Design review: a 67-residue helical minibinder against an NtrC family response regulator

The target is a DNA-binding NtrC family response regulator from Edaphobacter lichenicola, possibly one domain of it.

Target sequence: MENPFETQPSIFVVDDEEEIAKMFAVVLQMNLFNAVPYFDPLAALEAAKISPPDYLLTDVMMPGLNGVELAMAVRAIAPECKMLIFSGQDSSGTMTKIANEQGYDFTLVLKPIHPTKMVELIRGL

Starting binder, the first parent sequence: MTEEEKEKILAFIDILWKFLYFDPKKIPDPEKREKKRKIVRKILDLYASNPEEFMRAFEEFLRELRR

A model of the two together, with the target as the first chain:
Amino acid sequence: MENPFETQPSIFVVDDEEEIAKMFAVVLQMNLFNAVPYFDPLAALEAAKISPPDYLLTDVMMPGLNGVELAMAVRAIAPECKMLIFSGQDSSGTMTKIANEQGYDFTLVLKPIHPTKMVELIRGL
Amino acid sequence: MTEEEKEKILAFIDILWKFLYFDPKKIPDPEKREKKRKIVRKILDLYASNPEEFMRAFEEFLRELRR
């Protein structure tokens, strides 16, 4: 049994739209998560190598490293990390399909999503 | 933090989210969305610098809007 007074679960919230990552992080912090926003997926990946998160919440369409690629890289260093991938109506479904064909089971969530609903989805993982 | 304080912060976030995504004309306008994004980002930065002081000022602003 985990001690309820120990550490809060760690979550990385990754979105190159800074305001989205920040809003989600605030709401997650209000819901007893140790949430850290990242605006650059490469910075999130480097941080995960140092201290792997318990959860990863990431947008798909980002410059440099997309959210599916980030999720795969983090899964390799944190196999127990639970993940939500946020997607618009663009090519995000195709990227998730390719990942699923490789054996990944990432949860895809359509944007826009209200931060309160996002907390509900995380708790269901 | 008290339940009342949590409710106020969540109401603040709800207002920002609705401002960012509300479009009564339902016509995409990337320039208008970018302007809204910059406003929300600045507001969140002000909140982060001193959350308690910001929330008191924000509540006063909301009360003035209701008059």
């Amino acid at each position: 049994m985990e001690n309820p007074f120990e550490t809060q679960p760690s979550i990385f919230v990754v979105d190159d739209e800074e305001e989205i990552a920040k809003m989600f992080a605030v709401v997650l912090q209000m819901n007893l998560f140790n949430a850290v926003p990242y605006f650059d997926p490469l910075a999130a990946l480097e941080a995960a190598k140092i201290s792997p998160p318990d959860y990863l919440l990431t947008d798909v369409m980002m410059p440099g490293l997309n959210g599916v690629e980030l999720a795969m890289a983090v899964r390799a260093i944190a196999p127990e990390c639970k993940m939500l991938i946020f997607s618009g109506q663009d090519s995000s479904g195709t990227m998730t399909k390719i990942a699923n064909e490789q054996g990944y089971d990432f949860t895809l969530v359509l944007k826009p999503i209200h931060p309160t609903k996002m907390v509900e989805l995380i708790r269901g993982l | 933090m008290t339940e009342e304080e949590k409710e106020k912060i969540l109401a603040f976030i709800d207002i920002l989210w609705k401002f960012l995504y509300f479009d009564p004309k339902k016509i995409p306008d990337p320039e208008k969305r970018e302007k809204k994004r910059k406003i929300v980002r600045k507001i969140l930065d002000l909140y982060a610098s001193n959350p308690e002081e910001f929330m008191r000022a924000f509540e006063e602003f909301l009360r003035e809007l209701r008059r």

Nobody has measured binding here: every structure and every effect described is the output of a structure prediction model.

Step 1. The substitutions are R37K and D45V, both on the binder's second helix. Together they make a much poorer predicted binder, so the parent sequence stays as it is; only a pair with a positive predicted effect is carried forward. R37 packs on the target's E17 and E19 and forms salt bridges with both, while K37 keeps only packing on E19. D45 has a salt bridge with the target's K22, and V45 hardly meets that residue. A likely reason is lost charge pairing, since valine has no charge to offer K22, but the two changes cannot be separated.

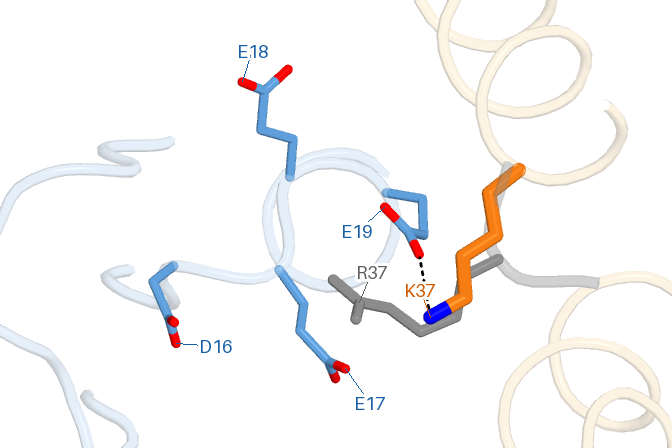
Binder substitution R37K beside target residues D16, E17, E18 and E19, with the old side chain gray, the new one orange and the target blue. Throughout, dashed lines are the polar contacts of just the one model drawn; a bond that most other predictions lack is treated as absent in the text.

Step 2. R37Y and L44R, also on helix 2, come next. The predicted effect is strongly negative, and the parent sequence is kept. In the parent, R37 pairs with the target's E17 and E19, and L44 packs on E19 and M23. With both replaced, the model no longer settles on a convincing placement of the binder, so there are no new contacts to read. Tyrosine is neutral and cannot replace arginine's charge beside two acids, which may contribute.

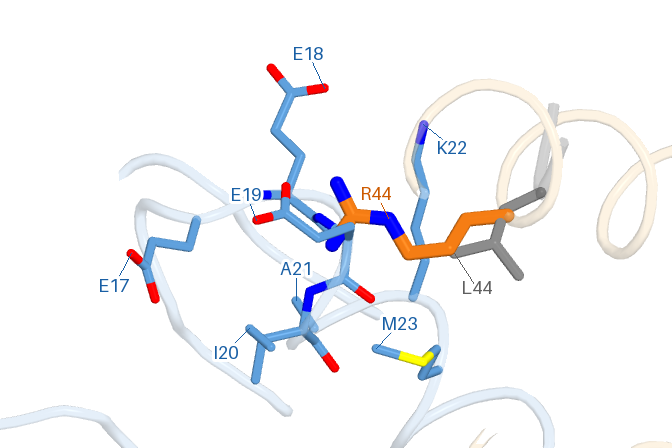
Binder substitution L44R, laid onto the earlier design's pose, near target residues E19, K22 and M23.

Step 3. This step pairs I9V on helix 1 with D45L on helix 2. The pair is predicted to bind far more weakly, and the parent sequence stands. I9 packs on the target's M30, and D45 holds its salt bridge with K22. The variant has no trustworthy predicted position on the target. Valine is only slightly smaller than isoleucine, whereas leucine removes a charge that sits opposite a lysine; the second loss looks the more serious, though the pair does not prove it.

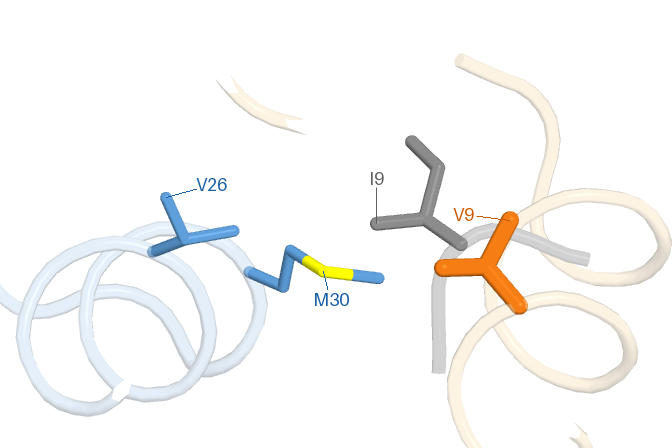
Binder substitution I9V near target residues V26 and M30.

Step 4. D14Y on helix 1 is combined with R41E on helix 2. The result is a far poorer predicted binder, and neither substitution is kept. D14 hydrogen-bonds to H114 in a target loop, and R41 packs on E18. The modelled complex loses its definition once both change. Glutamate at 41 puts a negative charge near the acidic E18, where repulsion is a plausible cost.

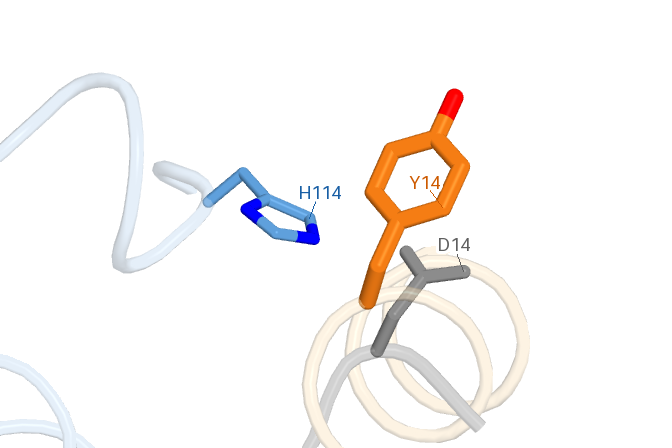
Binder substitution D14Y, laid onto the earlier design's pose, near target residue H114.

Step 5. The substitutions are W17Y in helix 1 and I27V in the loop after it. They give a poorer predicted binder, by a plain margin rather than a collapse, and the parent sequence remains. W17 packs on the target's P112, I113, H114 and P115 and hydrogen-bonds to the backbone of I113. Y17 keeps that hydrogen bond, loses H114, and reaches I20, M23 and F24. Elsewhere, R37 loses its contacts with E17. Residue 27 has no steady target contact in either version. Tyrosine's smaller ring system may fill the loop surface less well.

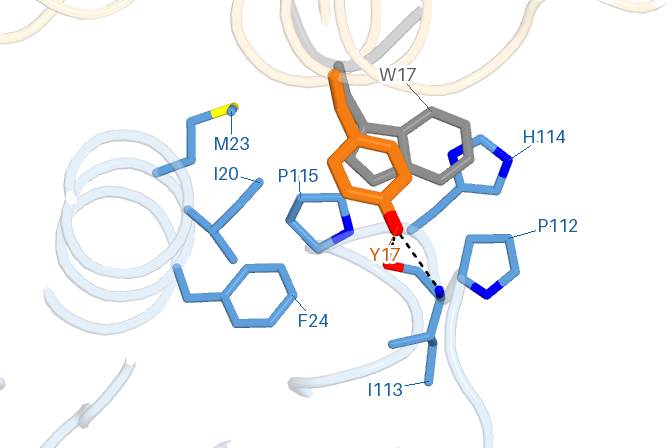
Binder substitution W17Y near target residues I20, M23, F24, P112, I113, H114 and P115.

Step 6. R37H and R41L change two neighboring arginines on helix 2. The predicted effect is negative, clearly but not drastically, so both arginines stay. H37 still packs on the target's E19 and hydrogen-bonds to it, but the salt bridges with E17 and E19 are gone. L41 touches more than R41 did, meeting E18, E19 and K22 instead of E18 alone. More contact is therefore not enough here; the weaker positive charge beside an acidic stretch is a reasonable suspect.

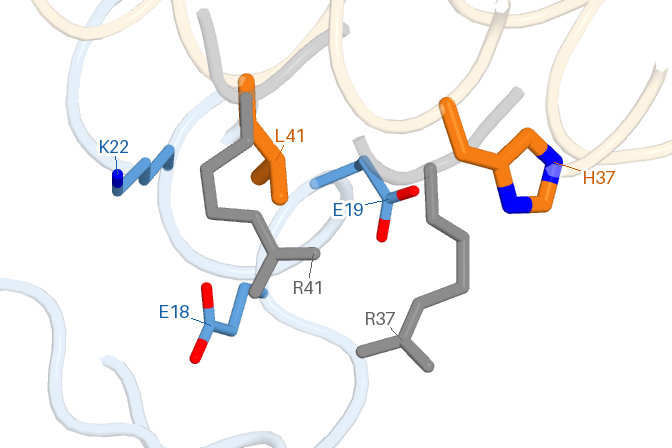
Binder substitutions R37H and R41L near target residues E18, E19 and K22, with the old binder laid onto the new pose.

Step 7. I9Y and L10M are adjacent substitutions on helix 1. The pair is predicted to bind more weakly, and the parent sequence is unchanged. Y9 still packs on the target's M30, while M10 keeps V27 and adds M30. Away from the changes, I13 loses V26, R37 stops packing on E17, and the binder's K6 comes close to the target's R123, a pairing of like charges. The direct contacts at 9 and 10 do not explain the result.

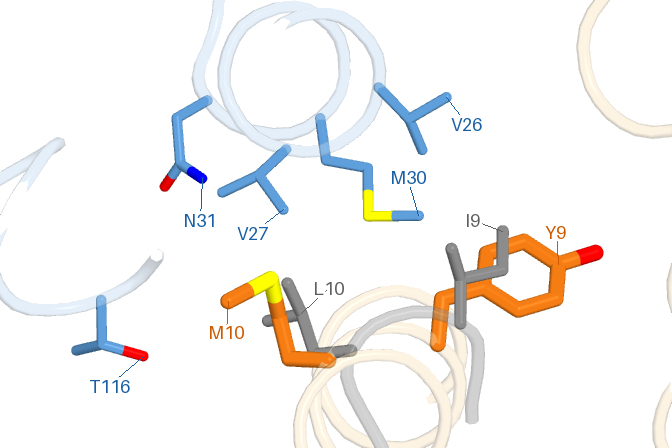
Binder substitutions I9Y and L10M near target residues V26, V27, M30, N31 and T116.

Step 8. V40Q and Y47I both fall on helix 2. This is a much poorer predicted binder, and the parent sequence holds. V40 packs on the target's E19 and M23, and Y47 packs on V26. No dependable arrangement is predicted for the variant. Glutamine brings a polar group to a spot partly lined by the nonpolar M23, and isoleucine lacks tyrosine's ring; either could matter.

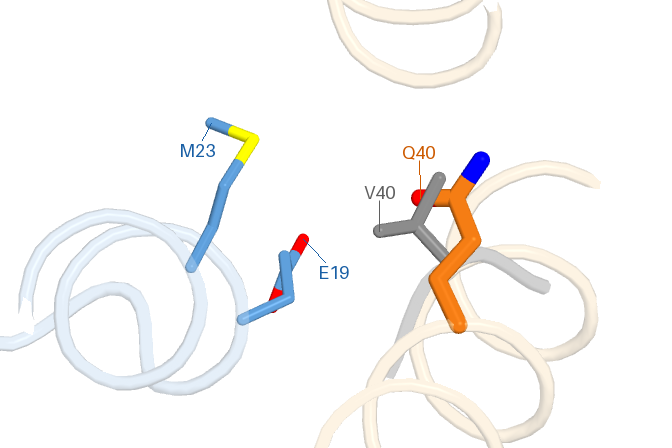
Binder substitution V40Q near target residues E19 and M23.

Step 9. I13A and Y21F are both on helix 1. The predicted effect is negative and large, and neither is carried forward. I13 packs on four target residues, M23, V26, V27 and P115, while Y21 packs on I20 and P112. The variant's placement is too uncertain to interpret. Alanine is much smaller than isoleucine and would be expected to leave part of that nonpolar surface uncovered. Phenylalanine keeps the ring and loses only the hydroxyl, so its share is unclear.

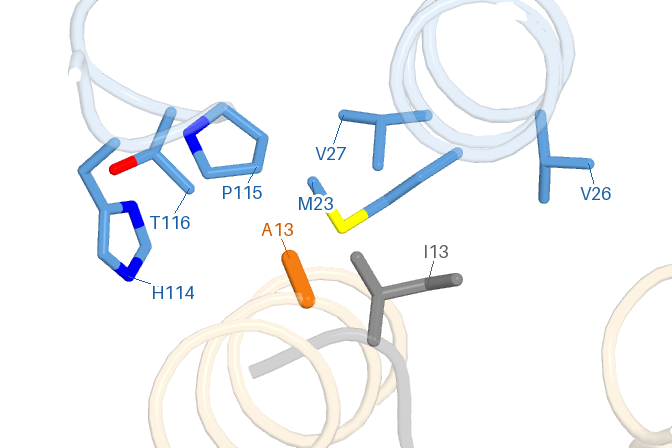
Binder substitution I13A near target residues M23, V26, V27, H114, P115 and T116.

Step 10. K6R near the start of helix 1 is combined with R37K on helix 2. The pair is a poorer predicted binder than the parent sequence, which is retained. R6 does more than K6: it keeps its packing on the target's M30, hydrogen-bonds to that residue's backbone, and adds a hydrogen bond to N31. K37 keeps both salt bridges, with E17 and E19, but packs only on E19. These contacts do not account for a loss.

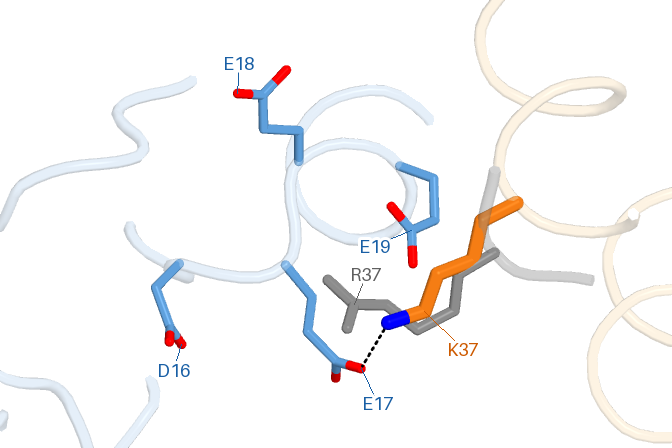
Binder substitution R37K near target residues D16, E17, E18 and E19.

Step 11. L16E on helix 1 is tried with L44M on helix 2. Predicted binding weakens greatly, and the parent sequence stays. L16 only grazes the target's M23, while L44 packs on E19 and M23. The new complex cannot be placed with any certainty. A charged glutamate facing the nonpolar M23 is a likely burden; methionine at 44 is still nonpolar, so its part is harder to judge.

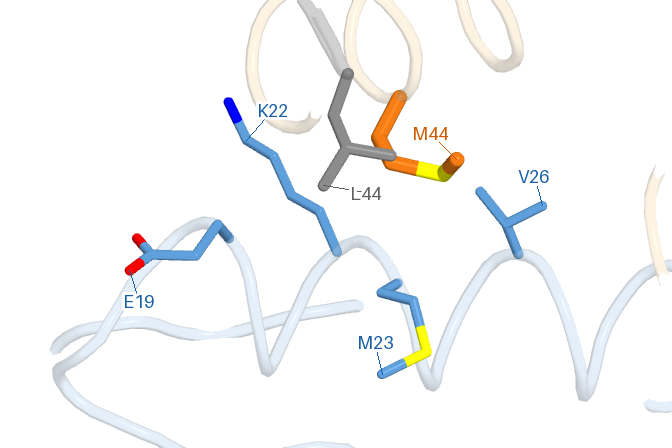
Binder substitution L44M near target residues E19, K22, M23 and V26.

Step 12. L10E on helix 1 and F58A on helix 3 are the substitutions. Together they make a better predicted binder, and both enter the parent sequence. L10 packs on the target's V27, whereas E10 only brushes M30. Residue 58 has no steady target contact before or after. L16 and W17 now pack on M23, and L20 on E19, but similar shifts also appear in poorer variants above. The contacts therefore do not explain the gain, and neither substitution can be credited alone.

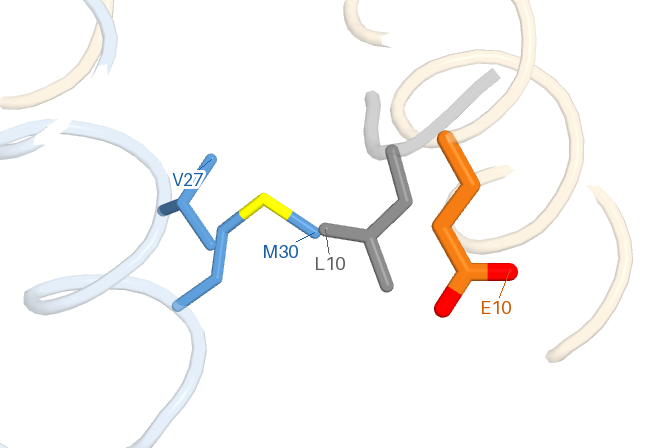
Binder substitution L10E near target residues V27 and M30.

Step 13. F22V on helix 1 and Y47Q on helix 2 are made in the updated parent sequence. The outcome is a far poorer predicted binder, and both are dropped. F22 packs on the target's P112, a contact V22 loses. Y47 now packs on V26, Q29 and M30, but Q47 retains only V26. Both positions give up an aromatic ring, and the lost packing is a plausible cause.

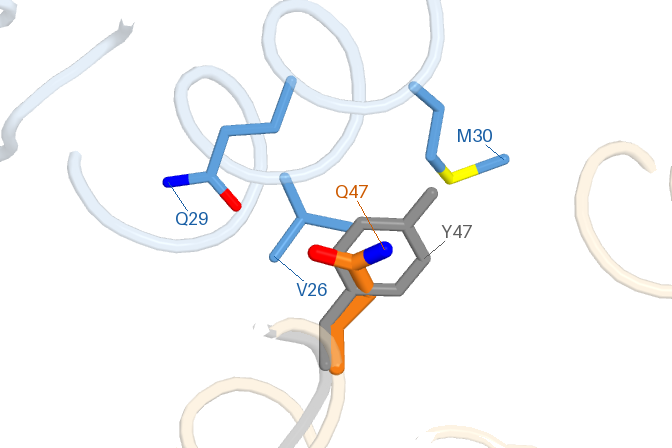
Binder substitution Y47Q near target residues V26, Q29 and M30.

Step 14. L20K on helix 1 is joined by L44F on helix 2. The pair is predicted to bind much more weakly, leaving the parent sequence in place. L20 packs on the target's E19 and M23, and K20 has no steady contact at all. F44 touches the same K22, M23 and V26 as L44. W17 also loses its hydrogen bond to the backbone of I113. Swapping a nonpolar side chain for a charged one next to M23 may be part of the problem.

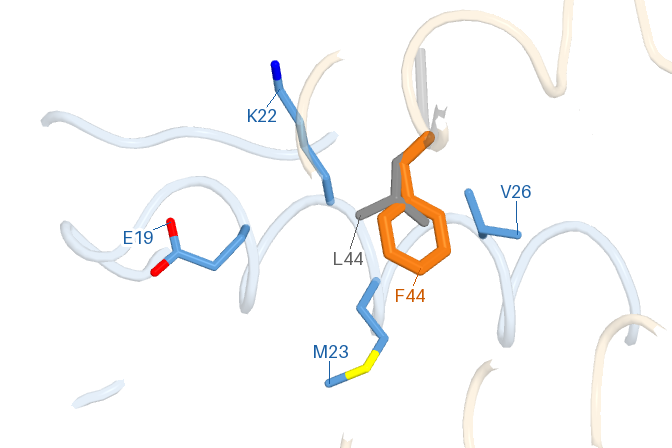
Binder substitution L44F near target residues E19, K22, M23 and V26.

Step 15. Y47K and A48N sit side by side on helix 2. Their predicted effect is strongly negative, and the parent sequence is kept. K47 still packs on the target's V26 but gives up Q29 and M30. A48 merely grazes Q29, and N48 does not meet it steadily. Lysine has no aromatic ring to cover this surface, which probably counts against it.

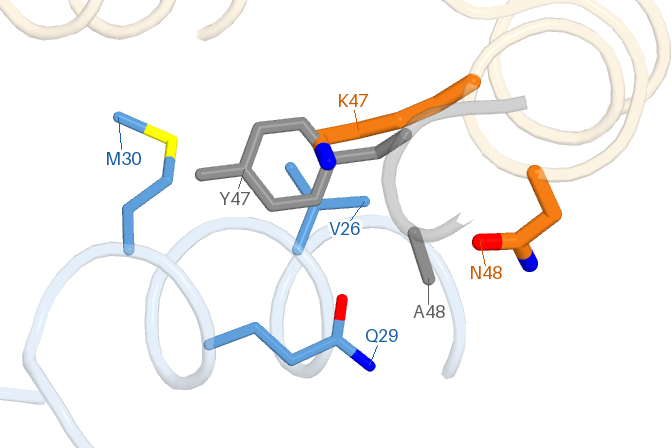
Binder substitutions Y47K and A48N near target residues V26, Q29 and M30.

Step 16. R41S and Y47L are the next helix 2 substitutions. They yield a much poorer predicted binder, so R41 and Y47 remain. R41 now packs on the target's E18 and E19 with salt bridges to both; S41 has only a hydrogen bond to K22. L47 keeps V26 and loses Q29 and M30. Serine is short and uncharged, so lost pairing with the two acids is one likely reason, alongside the thinner packing at 47.

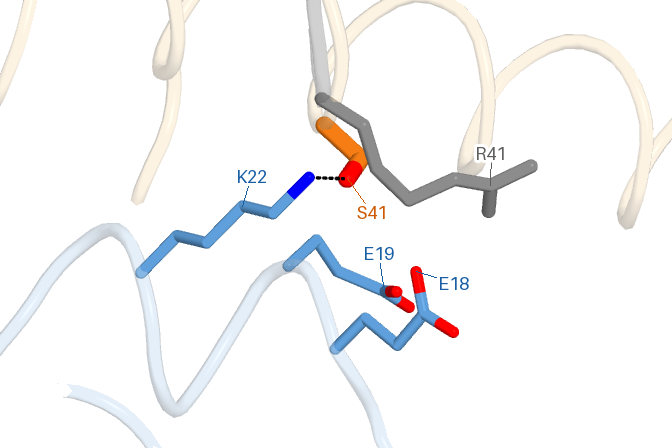
Binder substitution R41S near target residues E18, E19 and K22.

Step 17. L20F on helix 1 goes with L44E on helix 2. The predicted binder is far poorer, and the parent sequence stands. L20 packs on the target's E19 and M23, and L44 on K22, M23 and V26. With both altered, the model gives no firm binding position. Glutamate places a charge against the nonpolar M23 and V26, a probable cost, while the effect of the bulkier phenylalanine cannot be isolated.

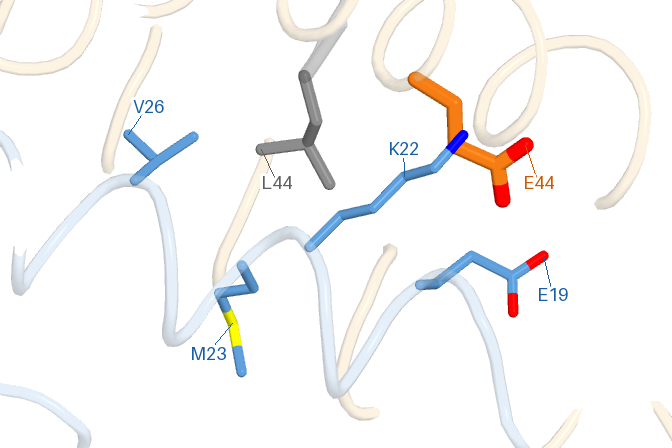
Binder substitution L44E, laid onto the earlier design's pose, near target residues E19, K22, M23 and V26.

Step 18. R37M on helix 2 is combined with F54R on helix 3. This pair is predicted to bind much more weakly and is not kept. R37 packs on the target's E19 and forms a salt bridge with it; M37 keeps the packing alone. R54 barely reaches M30, where F54 had no steady contact. R41 also loses its contacts with E18. Methionine's lack of charge beside E19 fits the result.

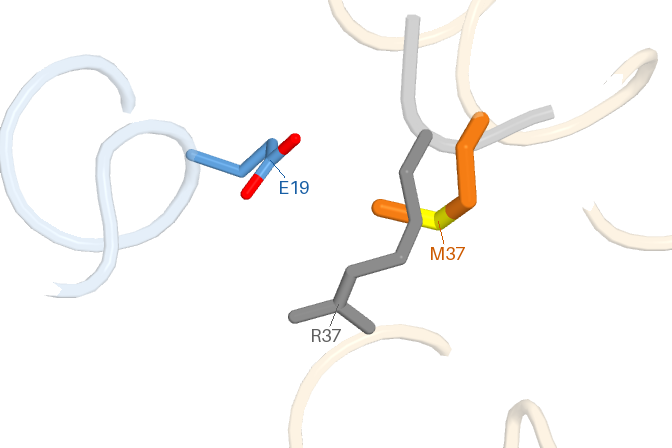
Binder substitution R37M near target residue E19.

Step 19. K6R and R37K are made together in the parent sequence that carries E10 and A58. They give a better predicted binder, and both are adopted. K6 barely meets the target's M30; R6 packs on it, hydrogen-bonds to its backbone, and hydrogen-bonds to N31. K37 packs on E19 without R37's salt bridge. The new contacts at 6 may help, but the same pair gained them in step 10 and did worse. The background sequence evidently matters, for reasons the contacts do not show.

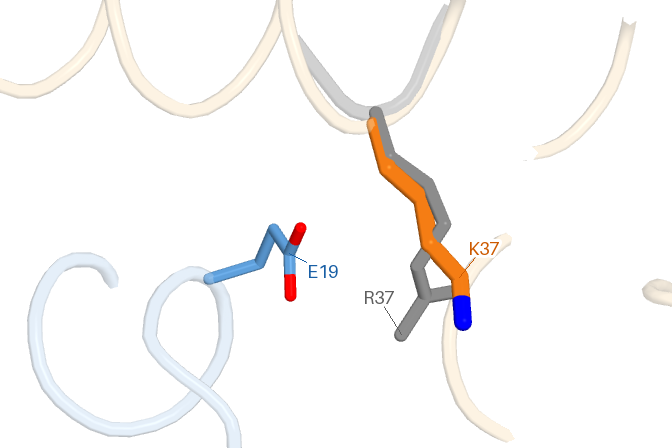
Binder substitution R37K near target residue E19.

The best design carries K6R, L10E, R37K and F58A, and is predicted to bind far more tightly than the starting binder.

Final sequence: MTEEEREKIEAFIDILWKFLYFDPKKIPDPEKREKKKKIVRKILDLYASNPEEFMRAAEEFLRELRR

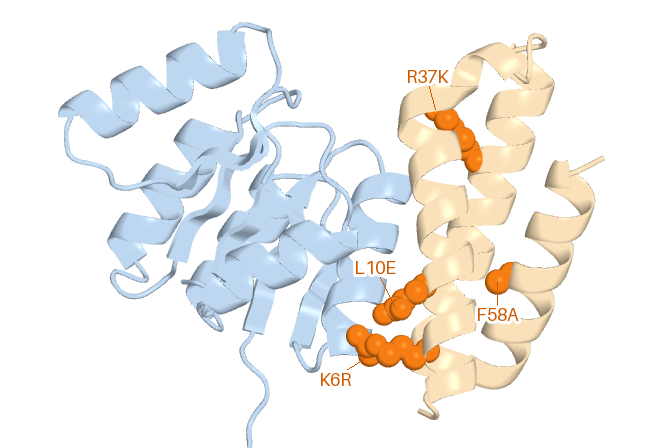
The whole final complex, with the target pale blue, the binder pale orange, and the side chains changed from the start (R6, E10, K37 and A58) as orange spheres.

What this target wants from a binder

The predictions favor a nonpolar face on the binder's first two helices, set against the target's M23, V26, V27 and M30. I9, I13, L16, L20, V40 and L44 supply it. Position 44 looks strict: arginine, glutamate, methionine and phenylalanine all appear in much poorer pairs, so being nonpolar is not enough. Position 47 favors tyrosine, since isoleucine, leucine, glutamine and lysine all accompany large losses.

Against the target's loop at P112 to P115, the predictions favor aromatic side chains at 17, 21 and 22, with an aspartate at 14 near H114. Even tyrosine in place of W17 comes with a loss.

Charge should answer charge. Near the acidic E18 and E19, arginine is favored at 41, where glutamate, leucine and serine all fare worse. Position 37 favors a basic residue: tyrosine, histidine and methionine never improve the design, while lysine succeeds only in the later background. Opposite K22, aspartate at 45 is favored over valine or leucine.

The things to avoid are acids facing E18 and E19, charges against the nonpolar patch, and smaller side chains where the packing is broad. Nearly all of this rests on paired substitutions, so each single-position lesson is provisional. It is also worth retesting a failed pair after the background changes, as K6R with R37K shows.